# Side-chain swaps in a minibinder against LolA

The binder covered a surface of *Aliidongia* LolA, the outer membrane lipoprotein carrier protein, where a β-strand lies beside a hydrophobic helical patch. In the 68-residue starting design, one binder strand paired with that target strand, while the binder's helices rested against the patch.

Target sequence: MLAASVFSRPAHASDSFASLPYRSLLESVTTFLDAPPEKRSRLALLQRLRPDGDNLVARPLTMTIQAKSGPIEIPVADDNSFVLPVDDRLKDENPPVITNQPKGTLSLQVGVRILLPQTTHYAYSEFAEGVRQANAMTKRFAGMLWLFSQTADSVILRFYRPERQMLRIAAADGALTLIADDSGTIFVRLDKKLIDENPMMDLSEPALDALPAVSSR

Starting binder: MTAKEIVDKMSEEELKELKKKLEEEYIDTGKYIGKDGNLYINLDGFDPSTKYLLEAVEEALENKRKKQ

Computed backbone of the complex, before any changes:
Amino acid sequence: MLAASVFSRPAHASDSFASLPYRSLLESVTTFLDAPPEKRSRLALLQRLRPDGDNLVARPLTMTIQAKSGPIEIPVADDNSFVLPVDDRLKDENPPVITNQPKGTLSLQVGVRILLPQTTHYAYSEFAEGVRQANAMTKRFAGMLWLFSQTADSVILRFYRPERQMLRIAAADGALTLIADDSGTIFVRLDKKLIDENPMMDLSEPALDALPAVSSR
Amino acid sequence: MTAKEIVDKMSEEELKELKKKLEEEYIDTGKYIGKDGNLYINLDGFDPSTKYLLEAVEEALENKRKKQ
Repeated sequence: MLAASVFSRPAHASDSFASLPYRSLLESVTTFLDAPPEKRSRLALLQRLRPDGDNLVARPLTMTIQAKSGPIEIPVADDNSFVLPVDDRLKDENPPVITNQPKGTLSLQVGVRILLPQTTHYAYSEFAEGVRQANAMTKRFAGMLWLFSQTADSVILRFYRPERQMLRIAAADGALTLIADDSGTIFVRLDKKLIDENPMMDLSEPALDALPAVSSR
Repeated sequence: MTAKEIVDKMSEEELKELKKKLEEEYIDTGKYIGKDGNLYINLDGFDPSTKYLLEAVEEALENKRKKQ
């Protein structure tokens, strides 16, 4: 990688694959696990590949650790997330992790999933505590760059089935009902009054998890 | 709020620490904050927005020194 590659990019950028060193991927795993367990009790690490323009050039997306012992494939889920195998020998070797996508087309999103009760009846505080932990964890990932990030104030509920799922919040001043959109998820902006009230909620089925989100666009 | 607006509100000590981190840890690692506010790592290991951020930090430090 050189200054010439910045200025002569068309000739060289398309002849190699997007990749990262293993240690670069391991950094967020280590940061997550180094947090006290109580500060991540509602969280799971999310590492997710993000293609430029939301389109993969090669399908399906693949990730391979090019270890000295031979290639190690990392399964990539339908949402482009993966789980990095943690291994001290791979850490010491620091092999490249190579995708089948062209250079310049891929970034890694570093974040968390919010773990929710696998029931259909629980308090609003499950969302609020999840978001609080998620924001604190994002600050750990970003370090000084956190100053330039946005604080999550919402959750995106994901479900096992892509049906029109429902969330009912039994607020004191009247029940609120939210219905999944065309993507099969429910966007819930957290409301300070509801956080303080902590009403019970009912779901049409247990949520798979939630993703922290920012409501302002 | 733009990066410049954020940087202009930072204290001199915060700016010095951010400059050190940018020069030592971030500029060649591909880390950046996306438009959605989330942390990303460019797999190519280069993102010019971090260099622009470093330039903004250096300008803010210069402005604070001139006011002293």

Every structure and binding effect described here was predicted by computation, not measured. Each design was made from the best design so far and compared with it.

## Design 1: Y26Q

Binder Y26, in the second helix, rested against target L145. With glutamine there, the design was predicted to bind worse. Q26 made no lasting contact, which suggests that a flexible amide was a poor substitute for the ring beside this hydrophobic patch.

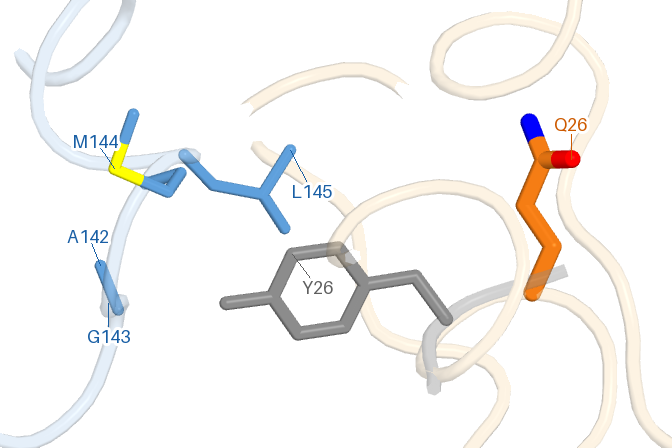
Y26Q near target M144 and L145, with the old side chain gray, the new one orange and target residues blue. Each close-up shows one of several predicted models, with close polar atoms joined by dashes; the discussion ignores those that don't recur across predictions.

## Design 2: E17D

Binder E17, also in the second helix, lay against target M144. Shortening it to aspartate left predicted binding about the same, and the swap was not kept. D17 only grazed M144, so the original contact probably contributed little.

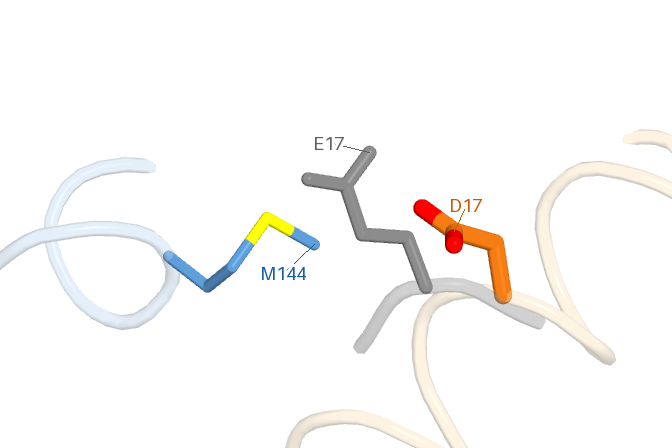
E17D beside target M144.

## Design 3: L53M

Binder L53, in the third helix, was among the side chains surrounding target F148. The methionine version was predicted to bind worse. M53 still touched F148, but binder E17 lost contact with target M144, and binder Y40 lost its hydrogen bond to target R50. Replacing the branched leucine may have shifted the wider fit.

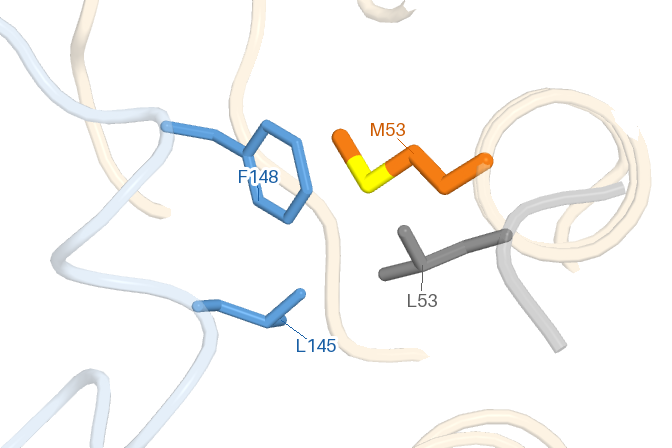
L53M with target L145 and F148.

## Design 4: K31I+N38S+D44I

On the binder's strands, K31 formed a salt bridge with target E27 and N38 brushed target Q109. Binder loop residue D44 touched target K103 and hydrogen-bonded to the G104 backbone. The triple swap was predicted to bind far worse, and the binder could not be placed reliably. Losing polar contacts is a plausible cause, though no single swap can be blamed.

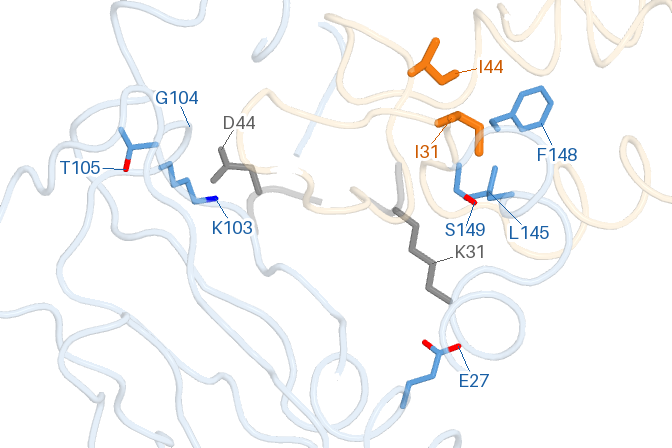
K31I and D44I laid onto the earlier pose, near target E27, K103 and G104.

## Design 5: G37T

Binder G37, in the second strand, made slight contact with target S149 and Q150. The design carrying threonine was predicted to bind worse. Its position on the target was uncertain, but this site may need glycine's small size or backbone freedom.

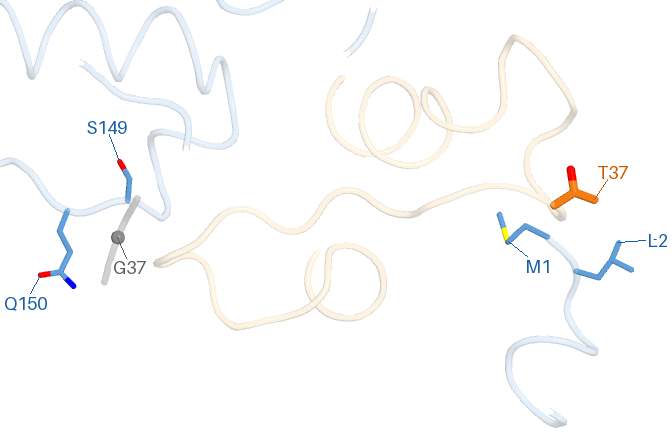
G37T laid onto the earlier pose, near target S149 and Q150.

## Design 6: Y26R

Arginine replaced binder Y26, the ring lying on target L145. This design was predicted to bind worse and had no well-defined pose. A long, charged chain probably suited the leucine surface poorly.

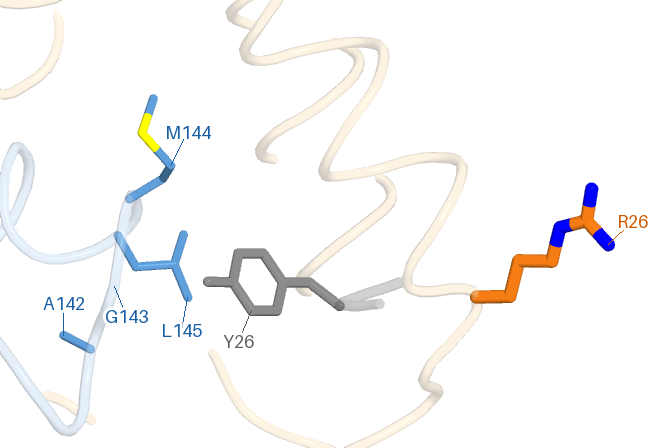
Y26R laid onto the earlier pose, near target M144 and L145.

## Design 7: I41F+D44N+E59N

Binder I41, in the second strand, touched target L20 and L108 and paired with the L108 backbone. Binder D44 contacted target K103 and G104, while E59, in the binder's third helix, had no steady partner. The combination was predicted to bind better and became the best design so far.

F41 kept the pairing and touched target L108 and V110. N44 stayed against target K103 and hydrogen-bonded to S19, and N59 remained unengaged. Elsewhere, binder I6 reached target L147, binder K31 hydrogen-bonded to the target F141 backbone, and binder E25 approached the like-charged target E27. The new hydrogen bonds may have helped, but this design alone could not separate the swaps.

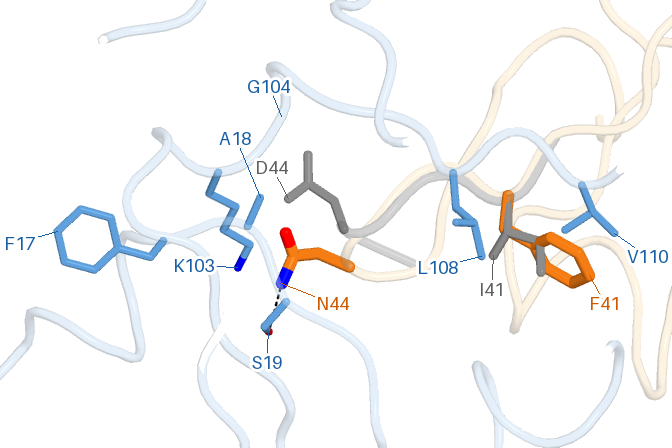
I41F and D44N with target S19, K103, L108 and V110.

## Design 8: Y26N

Binder Y26 now hydrogen-bonded to the target M144 backbone as well as touching L145. Swapping in asparagine gave a design predicted to bind far worse, with no dependable placement. The short amide probably could not reproduce either contact.

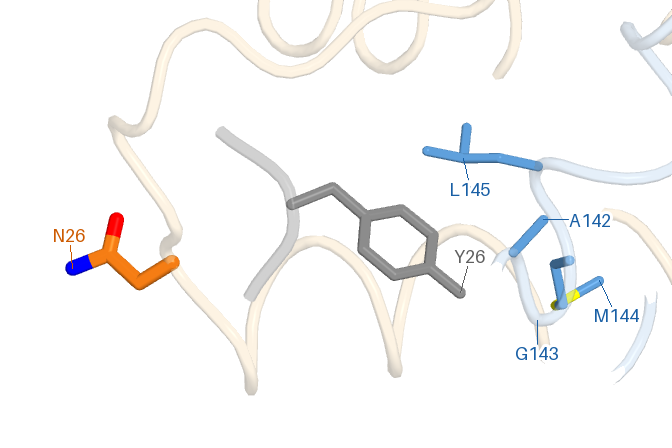
Y26N laid onto the earlier pose, near target M144 and L145.

## Design 9: Y26F

This swap removed only the hydroxyl from binder Y26, the partner of target M144 and L145. The design was predicted to bind far worse, and no clear bound arrangement emerged. Since phenylalanine retains the ring, the hydroxyl appears important, probably through the hydrogen bond to the M144 backbone.

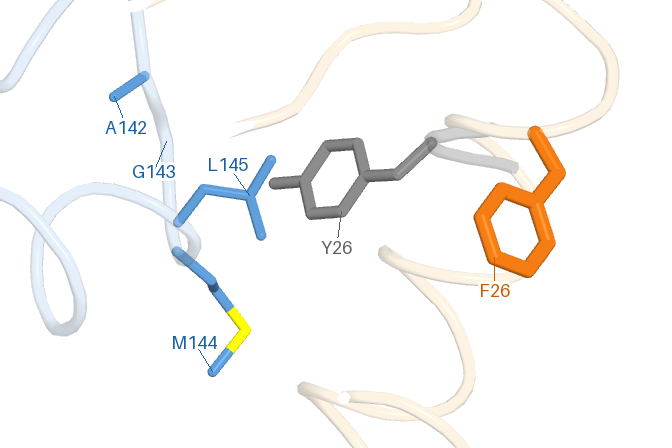
Y26F laid onto the earlier pose, near target M144 and L145.

## Design 10: F41T

Binder F41 lay against target L108 and V110. With threonine in its place, the binder was predicted to bind far worse. T41 kept the backbone pairing and touched target L20, but no longer packed against L108 or V110. Binder K31 also lost contact with target F141, A142 and L145. Threonine was probably too small and polar for this hydrophobic site.

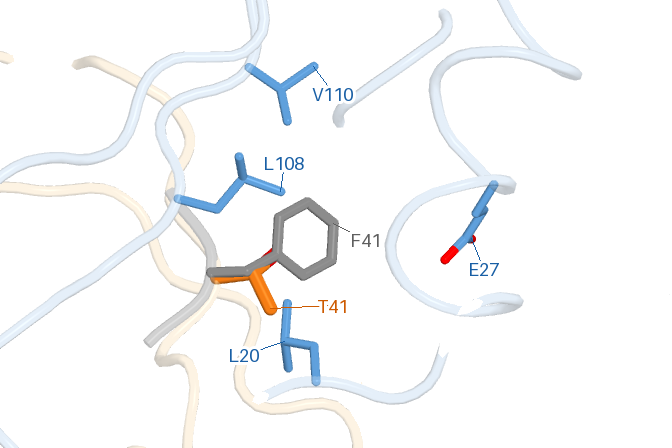
F41T with target L20, L108 and V110.

## Design 11: F41I

Binder F41, on target L108 and V110, was returned to the original isoleucine. The design was predicted to bind better and was carried forward. I41 touched both target L20 and L108, and binder Y32 gained a hydrogen bond to target D52. Binder K31 lost the same contacts as with threonine, so those losses hardly explain design 10. Isoleucine seemed the better fit between the leucines, implying that the gain in design 7 came from D44N, E59N or both.

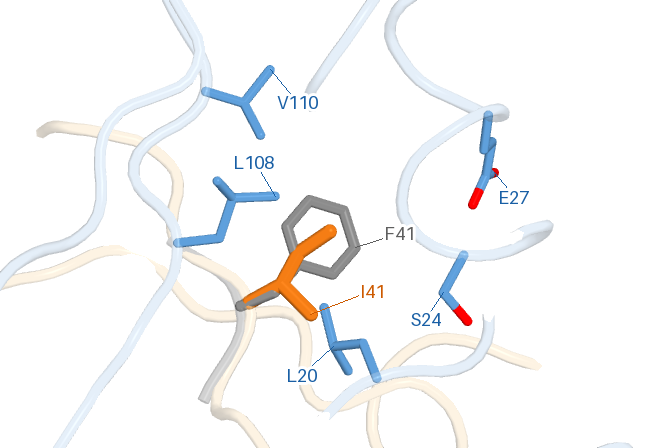
F41I with target L20, L108 and V110.

## Design 12: A3K+E14D+N42R

In the binder's helices, A3 touched target F148 and E14 skimmed target M144. N42, in its second strand, hydrogen-bonded to target D52. Predicted to bind better, this became the best design so far.

K3 and D14 kept the earlier contacts. R42 formed a salt bridge with target D52 and a hydrogen bond to the G104 backbone, while binder Y32 lost its bond to D52. Arginine's reach and complementary charge are a likely explanation, although that swap was never tested alone.

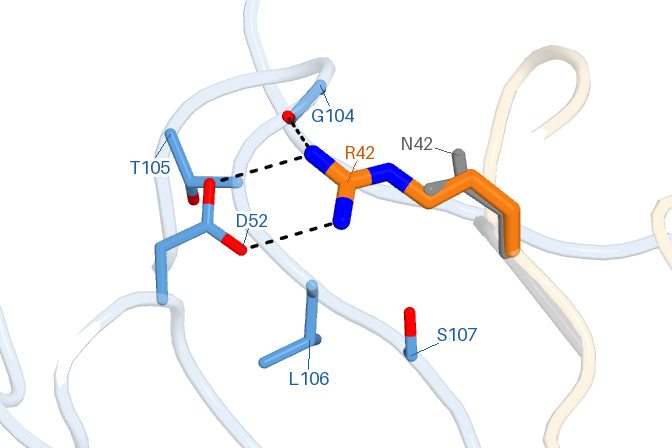
N42R with target D52, G104 and S107.

## Design 13: K35L

Binder loop residue K35 made only glancing contact with target Q150 at this stage. The leucine version was predicted to bind about as well and was not adopted. L35 was equally peripheral, so the side chain here probably mattered little.

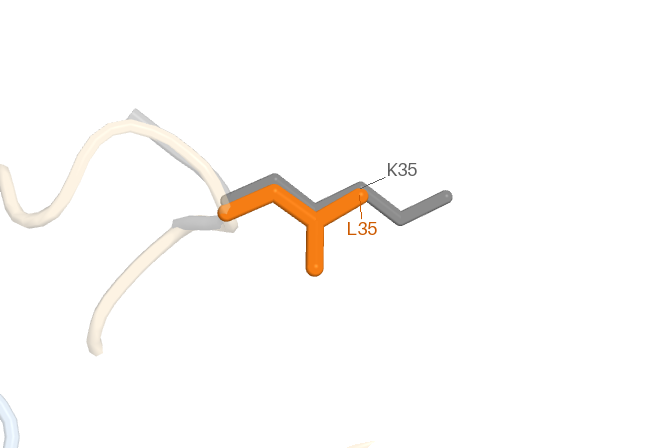
K35L, with no target residue close enough to be drawn.

## Design 14: G37S+I41F+N44V

Binder G37 shared a backbone hydrogen bond with target Q150, and binder I41 sat against target L20 and L108. Binder N44 touched target A18 and K103 and hydrogen-bonded to S19. With all three swapped, the design was predicted to bind far worse and lacked a reliable pose. Each could have contributed: serine restricts the backbone more than glycine, phenylalanine had already trailed isoleucine, and valine's side chain cannot hydrogen-bond.

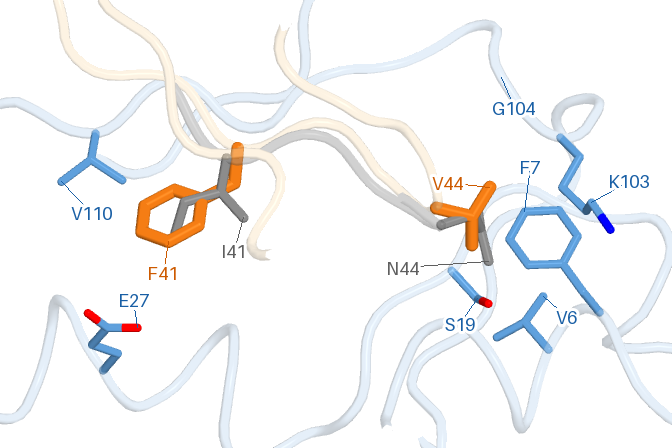
I41F and N44V with target S19, K103 and V110.

## Design 15: K3A+R42N+N44D

Three binder residues reverted to their starting identities: K3, which touched target F148; R42, bonded to target D52 and G104; and N44, bonded to target S19. The result was predicted to bind far worse. A3 still touched F148, but N42 only brushed target L106 and S107, and D44 retained just target K103. The lost polar contacts at binder positions 42 and 44 were the probable cause, though their shares are unknown.

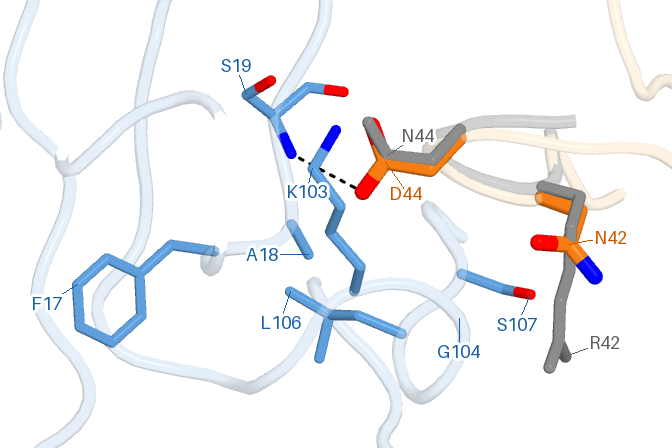
R42N and N44D with target S19, K103, L106 and S107.

## Design 16: L39Y

Binder L39, in the second strand, paired with the target V110 backbone and nestled against V110, F141 and A142. The tyrosine design was predicted to bind better, and the swap was kept. Y39 preserved those contacts and added a hydrogen bond to the target F141 backbone, while binder R42 gained one to target S107. Tyrosine probably helped by combining hydrophobic packing with a polar tip.

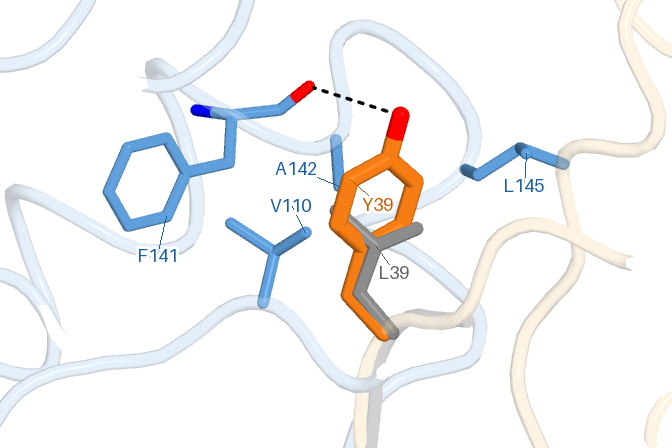
L39Y with target V110, F141 and A142.

## Design 17: M10E+N38Y+L43A

Binder loop residue M10 touched target L147, and binder N38 grazed target Q109. L43, in another binder loop, sat among target A18, S19, L20 and L106 to L108. This combination was predicted to bind far worse.

E10 still touched L147, while Y38 packed against Q109 and hydrogen-bonded to the target P212 backbone. A43 kept its backbone pairing but lost target L20, S107 and L108. Binder Y40 and N44 gained hydrogen bonds, whereas Y39 and R42 lost those just acquired. An underfilled site at A43, or a charge beside target L147, may have outweighed the additions.

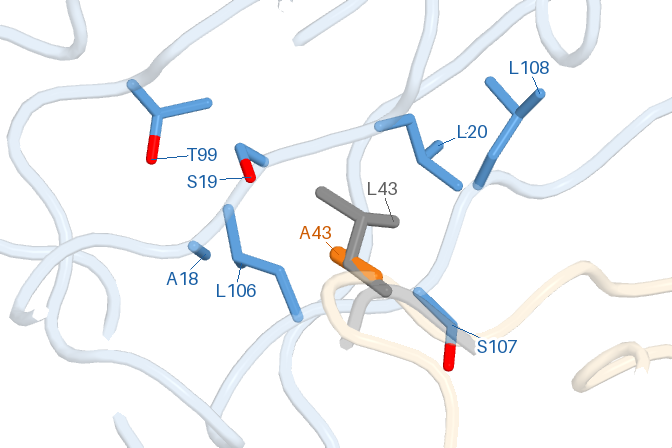
L43A with target A18, L20, L106 and L108.

## What this target wants from a binder

The best overall was design 16, which carried A3K+E14D+L39Y+N42R+D44N+E59N. It was predicted to bind far better than the starting design, with a confidently modelled interface.

Final binder: MTKKEIVDKMSEEDLKELKKKLEEEYIDTGKYIGKDGNYYIRLNGFDPSTKYLLEAVENALENKRKKQ

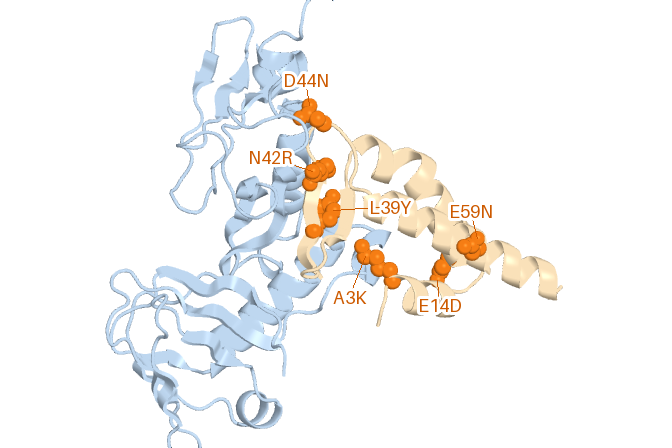
The final complex, with the target pale blue, the binder pale orange and side chains that differ from the start as orange spheres.

The predictions favored a binder strand and adjoining loop paired with the backbone of target L106, L108 and V110. Along this binder segment, they preferred tyrosine at 39, reaching target F141, and isoleucine over phenylalanine or threonine at 41. Combined swaps gave less direct support for a positive R42 opposite target D52, a bulky hydrophobic L43, and a neutral, hydrogen-bonding N44 beside target S19.

At the helical patch, the predictions favored binder Y26, whose ring and hydroxyl suited target L145 and the M144 backbone, and binder L53 in the largely hydrophobic cluster around target F148. Binder positions 17 and 35 tolerated the swaps tried. The changes to avoid, by these predictions, were replacing binder Y26, adding a side chain at G37, and shrinking the hydrophobic side chain at 41 or, probably, 43.